The target is a DUF1876 domain-containing protein from Mycobacterium.

Target sequence: MTTIPDNIAPVHAPPDAIEVHDWVPRGEGLAVRVFDGTVREAAGFTIQVGGVQHENGTCRRWVGIEAAGRTVGATMEPESIRQLSAALSAAADEIEARR

Starting nanobody, numbered sequentially along the chain: QVQLQESGGGLVQAGGSLRLSCAASGRDSSIRSLGWFRQAPGKEREFVATVRVRGKSTVYADFVKGRFTLSRDNAKNMVYLQMNSLKPEDTAVYYCGASLSFFFSISEELYLYWGQGTQVTVSS

The predicted pose of the binder on its target:
């Protein structure tokens, strides 16, 4: 009699994950895995969601932007993404006002 | 499994140069980026430079722009950090990290494989 039941529930992949990588131990017994989320294409840019998932199921996500195979800036938190979006919209409005 | 080995650290005078190397072994086609980070005593590890394994895109931290150059040898799975005009504040342990993320990132959290580090000491 040596069997210990495996009663640790599996950590489900993040619902938005397109690809999930192997768990990697991180010192104090907590493991972390990288996941890749959705990809959007717009105006020659590739906009990517991705992040990390911890063993307790919690996630942290960022957005990355690439153009012509080059990363544009750092990975962004939602607030920074919204600031960039607002700035781009304002620039477009300025151009349209000068028709 | 990915194994990373740094080399090339040492003691150098301010204004001098060093070239760090990182060898990746264990051949994992899932590696998307190789990067350099550094950690000074009593400080958090901070981003230095990274390169995408395919496509050759590079990003540098603002504090190293113009002084450090990152390059690759695709055939050997090697990445190099040429460090010029070194300053005492560049003194740190330099780590090579590998990221599996689809997108290109400077966030340390996305680099899950790390080398042992190599000490760089810049004297004034």

All structures and binding changes here were predicted by a model, not observed in experiments.

The first mutant was V59I, in CDR2. The starting nanobody had no reliable placement on the target, so V59 had no known partners. Predicted affinity was essentially unchanged. An extra methyl group left the placement just as uncertain, and the starting sequence remained the template.

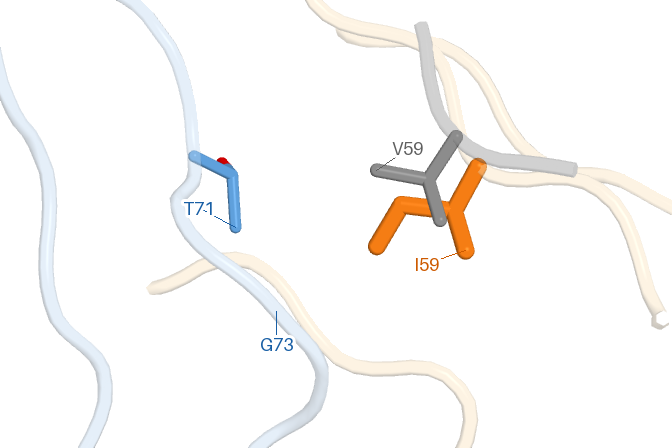
V59I near target T71 and G73, with the old side chain in gray, the new one in orange and target residues in blue. In every panel, a dashed line is a polar contact in that particular model; the text goes by what most predictions agree on, which may be fewer bonds.

Next came F102R and I106T, replacing hydrophobic CDR3 residues that likewise had no assignable contacts. Predicted affinity was far higher, and this became the template. R102 formed a salt bridge with target E19, lay against target D36 and hydrogen bonded to it through its backbone. T106 hydrogen bonded to both the backbone and side chain of target T75. Polar groups probably gave the loop specific anchors, though the credit belongs to the pair.

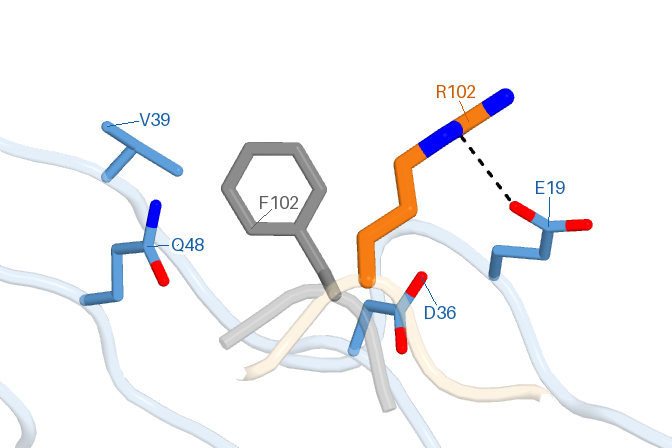
F102R with target E19, D36, V39 and Q48.

F103Y added a hydroxyl to a CDR3 ring that rested on the target's strands at Q48, V49, G50, W62, V63 and G64, and also touched T75. Predicted affinity fell sharply, and the complex lost its defined arrangement. Glycines leave a shallow floor that suits a flat ring, and this one may offer neither room nor a partner for a hydroxyl.

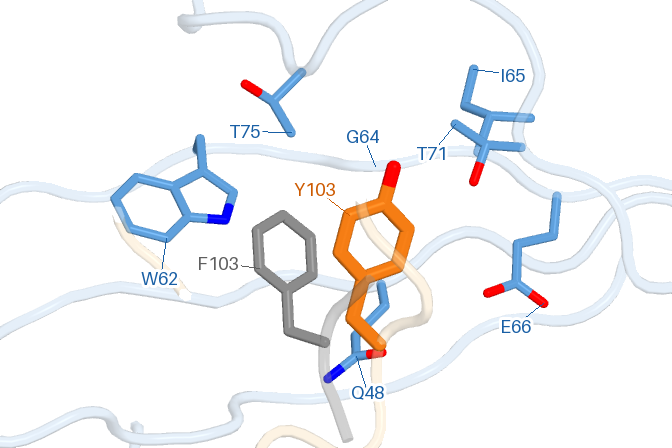
F103Y with target Q48, W62, G64, I65, E66, T71 and T75.

R27W and T106Q were tried together. R27, in CDR1, had a salt bridge with target D22, and T106 had its hydrogen bonds to target T75. The result was a much lower predicted affinity, with no dependable binding geometry. Losing the charge, or replacing a short hydroxyl side chain with a longer amide, could each have been responsible.

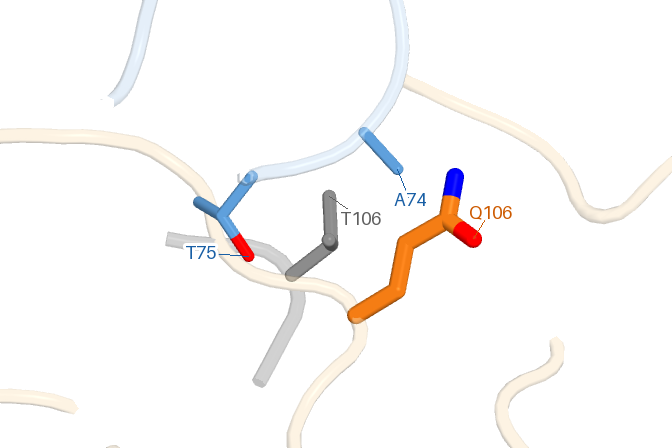
T106Q with target A74 and T75.

Another mutant combined F103H, at the ring over target G50 and G64, with T106V, at the threonine bonded to target T75. Predicted affinity was lower. H103 made a backbone hydrogen bond to target Q48 but packed only on G64, while V106 touched target A74 and lost the bonds to T75. The nanobody's S101 and S107 also lost contact with target V34 and W62, respectively. Both a more polar ring and a missing hydroxyl plausibly contributed.

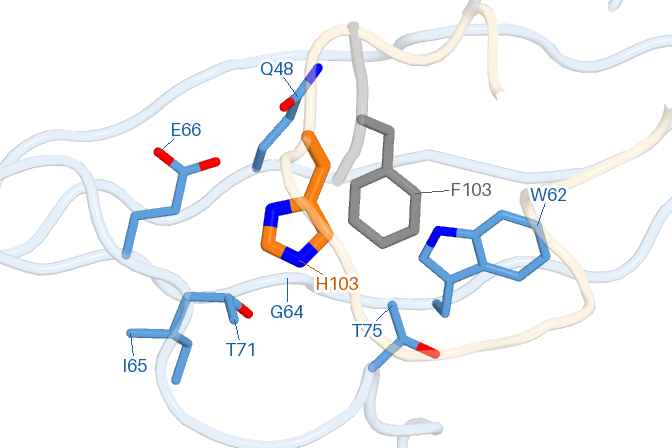
F103H with target Q48, W62, G64, I65, E66, T71 and T75.

F104M and E109W both altered CDR3. F104 had leaned on target T71, while E109 paired with target R60 and lay against W62. Predicted affinity dropped a long way, and the nanobody could no longer be placed with confidence. Trading a salt bridge for a bulky indole was a plausible cause, but the methionine could not be ruled out.

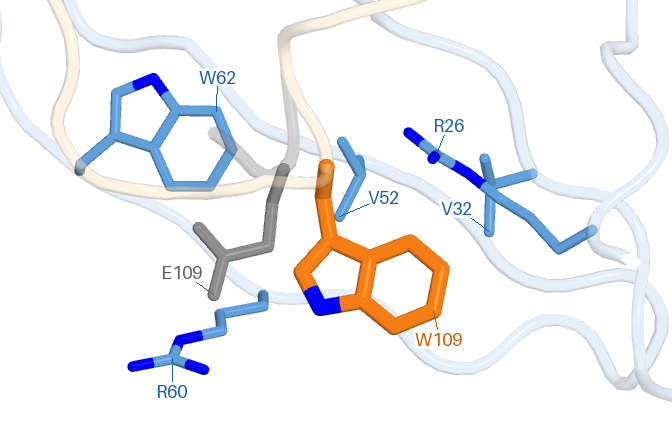
E109W with target R26, V32, V52, R60 and W62.

S101G removed a CDR3 side chain that touched target V34 and hydrogen bonded to target D36. Predicted affinity rose, and the change was carried forward. G101 only grazed target H21, V34 and D36, but the nanobody's F103 and S107 gained backbone hydrogen bonds to target D36 and T75, respectively. Meanwhile, its F104 came off target T71 and its L110 off target V52. Glycine's backbone freedom may have let the loop settle better, outweighing the lost contacts.

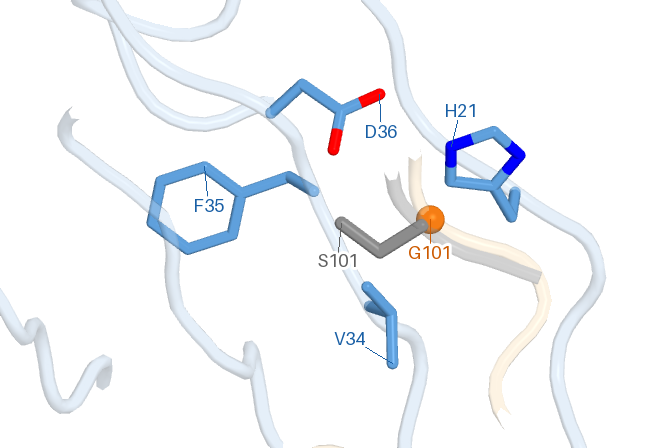
S101G with target H21, V34, F35 and D36.

F104L replaced a ring that by then only brushed target Q48, E66, T71 and T75. This gave a higher predicted affinity and a new template. L104 itself hardly reached target T71 and T75, so its own contacts did not explain the gain. Elsewhere, the nanobody's R32 paired with target E19, L100 made a backbone hydrogen bond to target H21, and S107 packed on target T75, while F103, T106 and S107 each lost a hydrogen bond. Removing an underused ring perhaps helped the loop adjust.

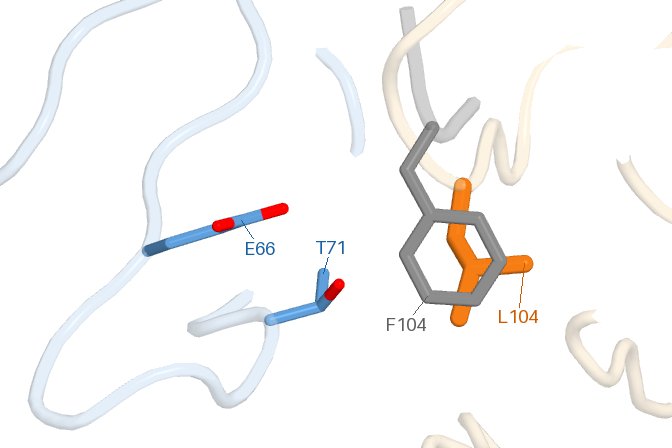
F104L with target E66 and T71.

S57Q lengthened a CDR2 residue that had faint contact with target G69, R70 and T71. Predicted affinity stayed about level. Q57 reached the backbone of target G69 with a hydrogen bond, but fixing a flexible, exposed side chain may have cost as much as the bond returned. The template kept serine.

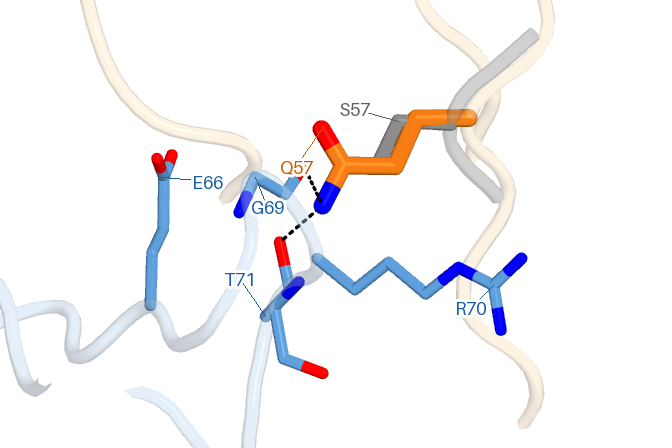
S57Q with target E66, G69, R70 and T71.

R102K was then paired with L104S. R102 lay on target D36, bonded to it through its own backbone, and also hydrogen bonded to the backbone of target G37. L104 skimmed target T71 and T75. The pair lowered predicted affinity. K102 kept the D36 contacts and touched target Q48 but lost the G37 bond, S104 remained peripheral, and the nanobody's S107 came off target W62. Arginine's branched hydrogen-bonding group may matter beyond its charge, although the serine could also have been responsible.

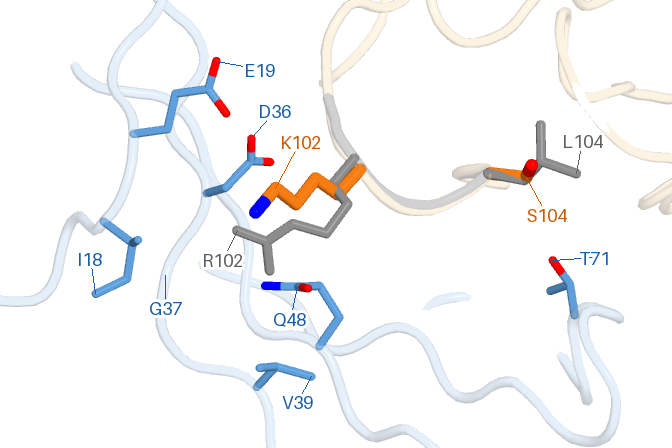
R102K and L104S with target I18, E19, D36, G37, V39, Q48 and T71.

L100F changed a CDR3 residue that packed on target H21 and bonded to it through the backbone. There was no real shift in predicted affinity, and leucine stayed. F100 made the same contacts, suggesting that a larger side chain had nothing more to gain there.

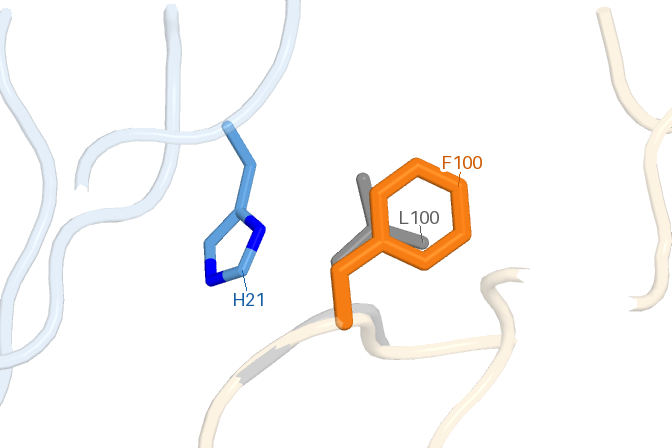
L100F with target H21.

L112A shortened a leucine near the end of CDR3 that covered target V24, V32, R33 and V34. Predicted affinity went down. A112 only just reached target V24 and R26. New hydrogen bonds from the nanobody's T106 to target T75 and from its Y111 backbone to target R26 did not compensate, most likely because the valine-rich patch was left uncovered.

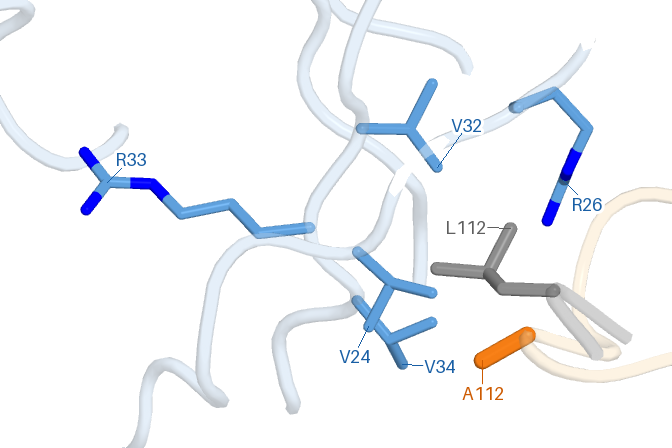
L112A with target V24, R26, V32, R33 and V34.

V53L was at a CDR2 position with no consistent target contact. The mutant matched the template in predicted affinity and was not kept. Leucine found no lasting partner either, which probably explained the indifference.

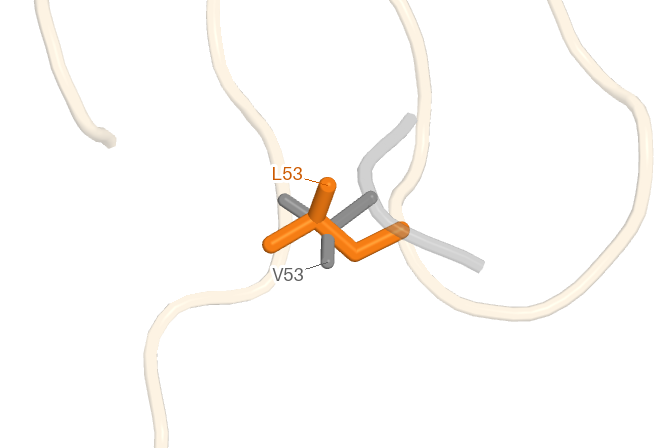
V53L, with no target residue near enough to be drawn.

S57D and S107E introduced acids into CDR2 and CDR3. S57 lightly touched target G69, R70 and T71, and S107 rested on target W62 and T75. Predicted affinity was higher, and both changes entered the template. D57 packed on target R70 and T71 and hydrogen bonded to the backbone and side chain of T71. E107 kept the serine's packing, though near the like charge of target E77. The nanobody's L104 also gained packing on target T71, and its S105 a hydrogen bond to target T75. A short carboxylate beside an arginine made D57 the more appealing explanation, but neither change was tested alone.

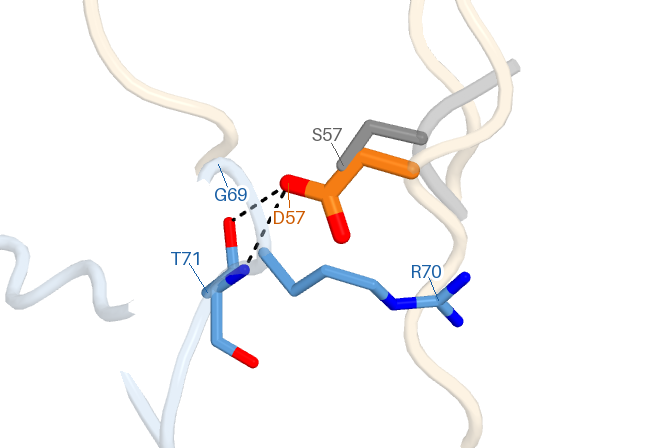
S57D with target G69, R70 and T71.

L100P put proline in place of the leucine held against target H21 by packing and a backbone bond. Predicted affinity hardly moved, so the template stood. P100 kept both contacts and added target V34. The nanobody's R102 gained a bond to the backbone of target V49, while its L104 left target T71. Since proline has no backbone NH, the H21 bond presumably used the carbonyl, which would explain the tolerance for different side chains.

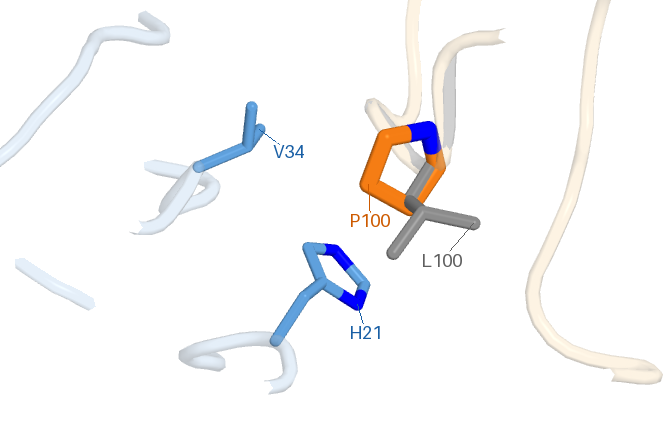
L100P with target H21 and V34.

E107K reversed the charge of the CDR3 residue lying on target W62 and T75, close to target E77. Predicted affinity was about the same, and glutamate was retained. K107 kept the packing and formed a salt bridge with target E77, while the nanobody's S105 lost its bond to target T75. Either those effects canceled or water screened the charges enough that the sign mattered little.

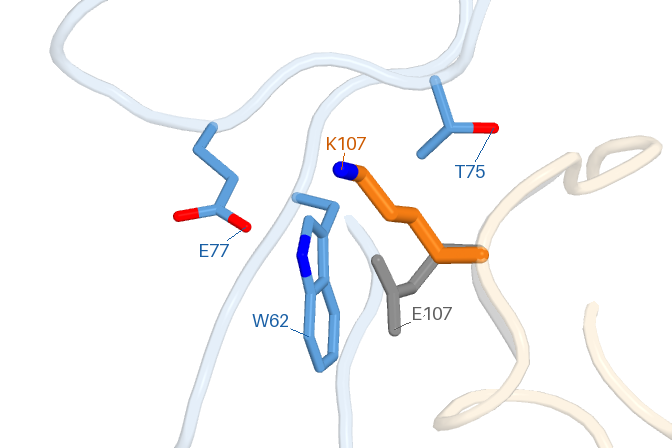
E107K with target W62, T75 and E77.

T58L altered a CDR2 residue that made no persistent contact with the target. It left predicted affinity much where it was and was not adopted. L58 also stayed clear of the target, so the added hydrophobic surface apparently went unused.

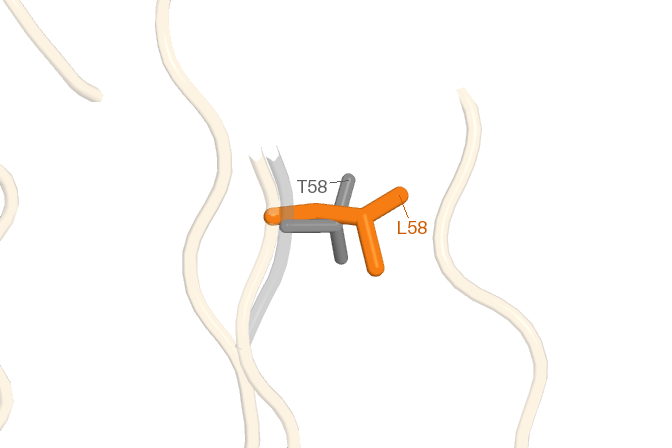
T58L, with no target residue close enough to show.

F103L and L112W shrank one hydrophobic residue and enlarged another. F103 covered target Q48, G50, W62, V63, G64 and T75, while L112 packed on target V24, V32, R33 and V34 and made a backbone bond to R26. Predicted affinity was far lower. L103 kept only target Q48, G50 and G64, and W112 only target V24 and V34. The nanobody's R102 and S105 lost hydrogen bonds to target Q48 and T75, respectively, though its E109 gained packing on target R60. Shape probably mattered as much as hydrophobicity, but the loss could not be divided between the changes.

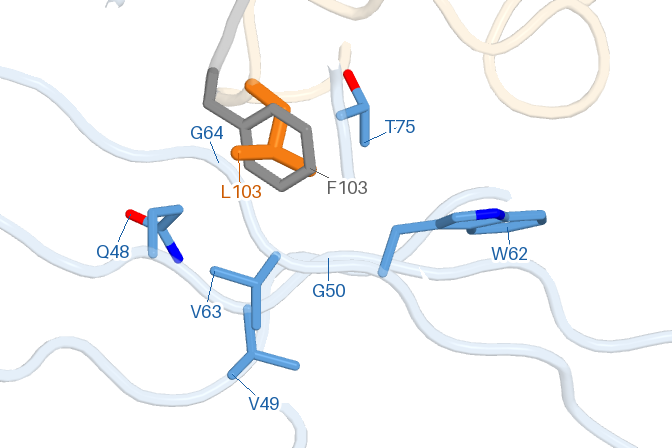
F103L with target Q48, V49, G50, W62, V63, G64 and T75.

R52N was combined with L100P. R52, in CDR2, formed a salt bridge with target E66, and L100 sat against target H21. Predicted affinity showed little difference, and the template was kept. N52 had no stable contact, while P100 again held target H21 and added V34. The nanobody's R27 paired with target D22 and its R102 bonded to the backbone of target V49, but F103 lost target W62 and L104 lost target T71. Since L100P alone was neutral, the E66 salt bridge seemed dispensable or readily compensated.

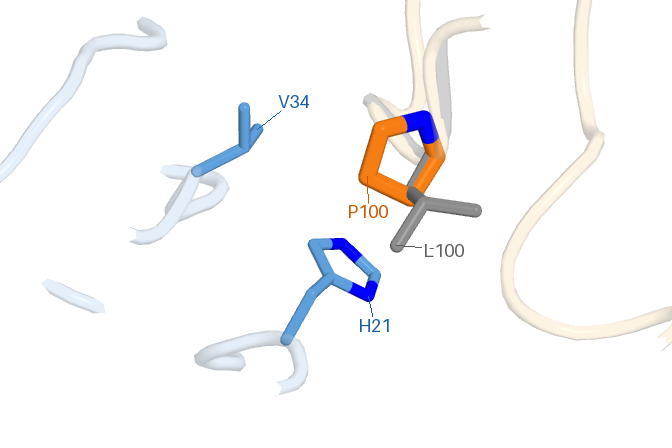
L100P with target H21 and V34.

The best design carried S57D, S101G, F102R, F104L, I106T and S107E. It had a confidently modeled interface and a far higher predicted affinity than the start.

Final sequence: QVQLQESGGGLVQAGGSLRLSCAASGRDSSIRSLGWFRQAPGKEREFVATVRVRGKDTVYADFVKGRFTLSRDNAKNMVYLQMNSLKPEDTAVYYCGASLGRFLSTEEELYLYWGQGTQVTVSS

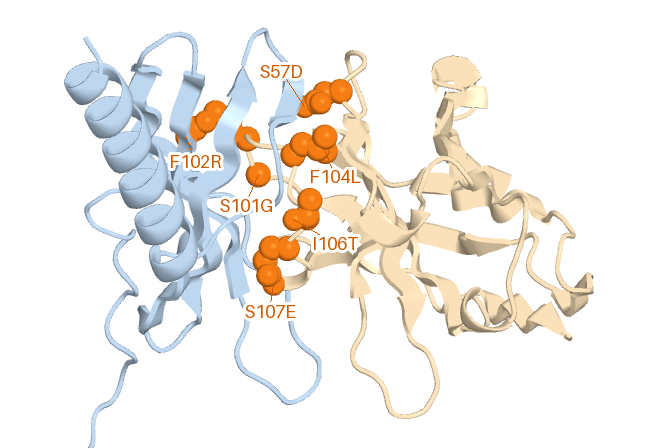
The final complex, with the target in pale blue, the nanobody in pale orange and side chains that differ from the start as orange spheres.

The predictions favored a CDR3 laid across the target's strands, with well-fitted hydrophobic residues. They supported phenylalanine at nanobody position 103 over target G50, W62 and G64, and leucine at 112 on target V24, V32 and V34, with the nanobody's L110 also touching target V34 and W62. Glycine was preferred to serine at 101, and leucine to phenylalanine at 104.

The favored polar residues, all tested only in paired changes, were arginine at 102 by target D36, G37 and Q48, threonine at 106 by target T75, glutamate at 109 by target R60, and aspartate at 57 by target R70 and T71. Position 100 tolerated varied nonpolar side chains, 107 accepted either charge, and the changes at 53 and 58 offered nothing.

The clearest things to avoid for predicted affinity were tyrosine at 103 and alanine at 112, and every mutant that replaced F103, T106 or E109 fared worse. An added salt bridge or hydrogen bond did not by itself promise a predicted gain, and the fit of the whole loop appeared to matter more.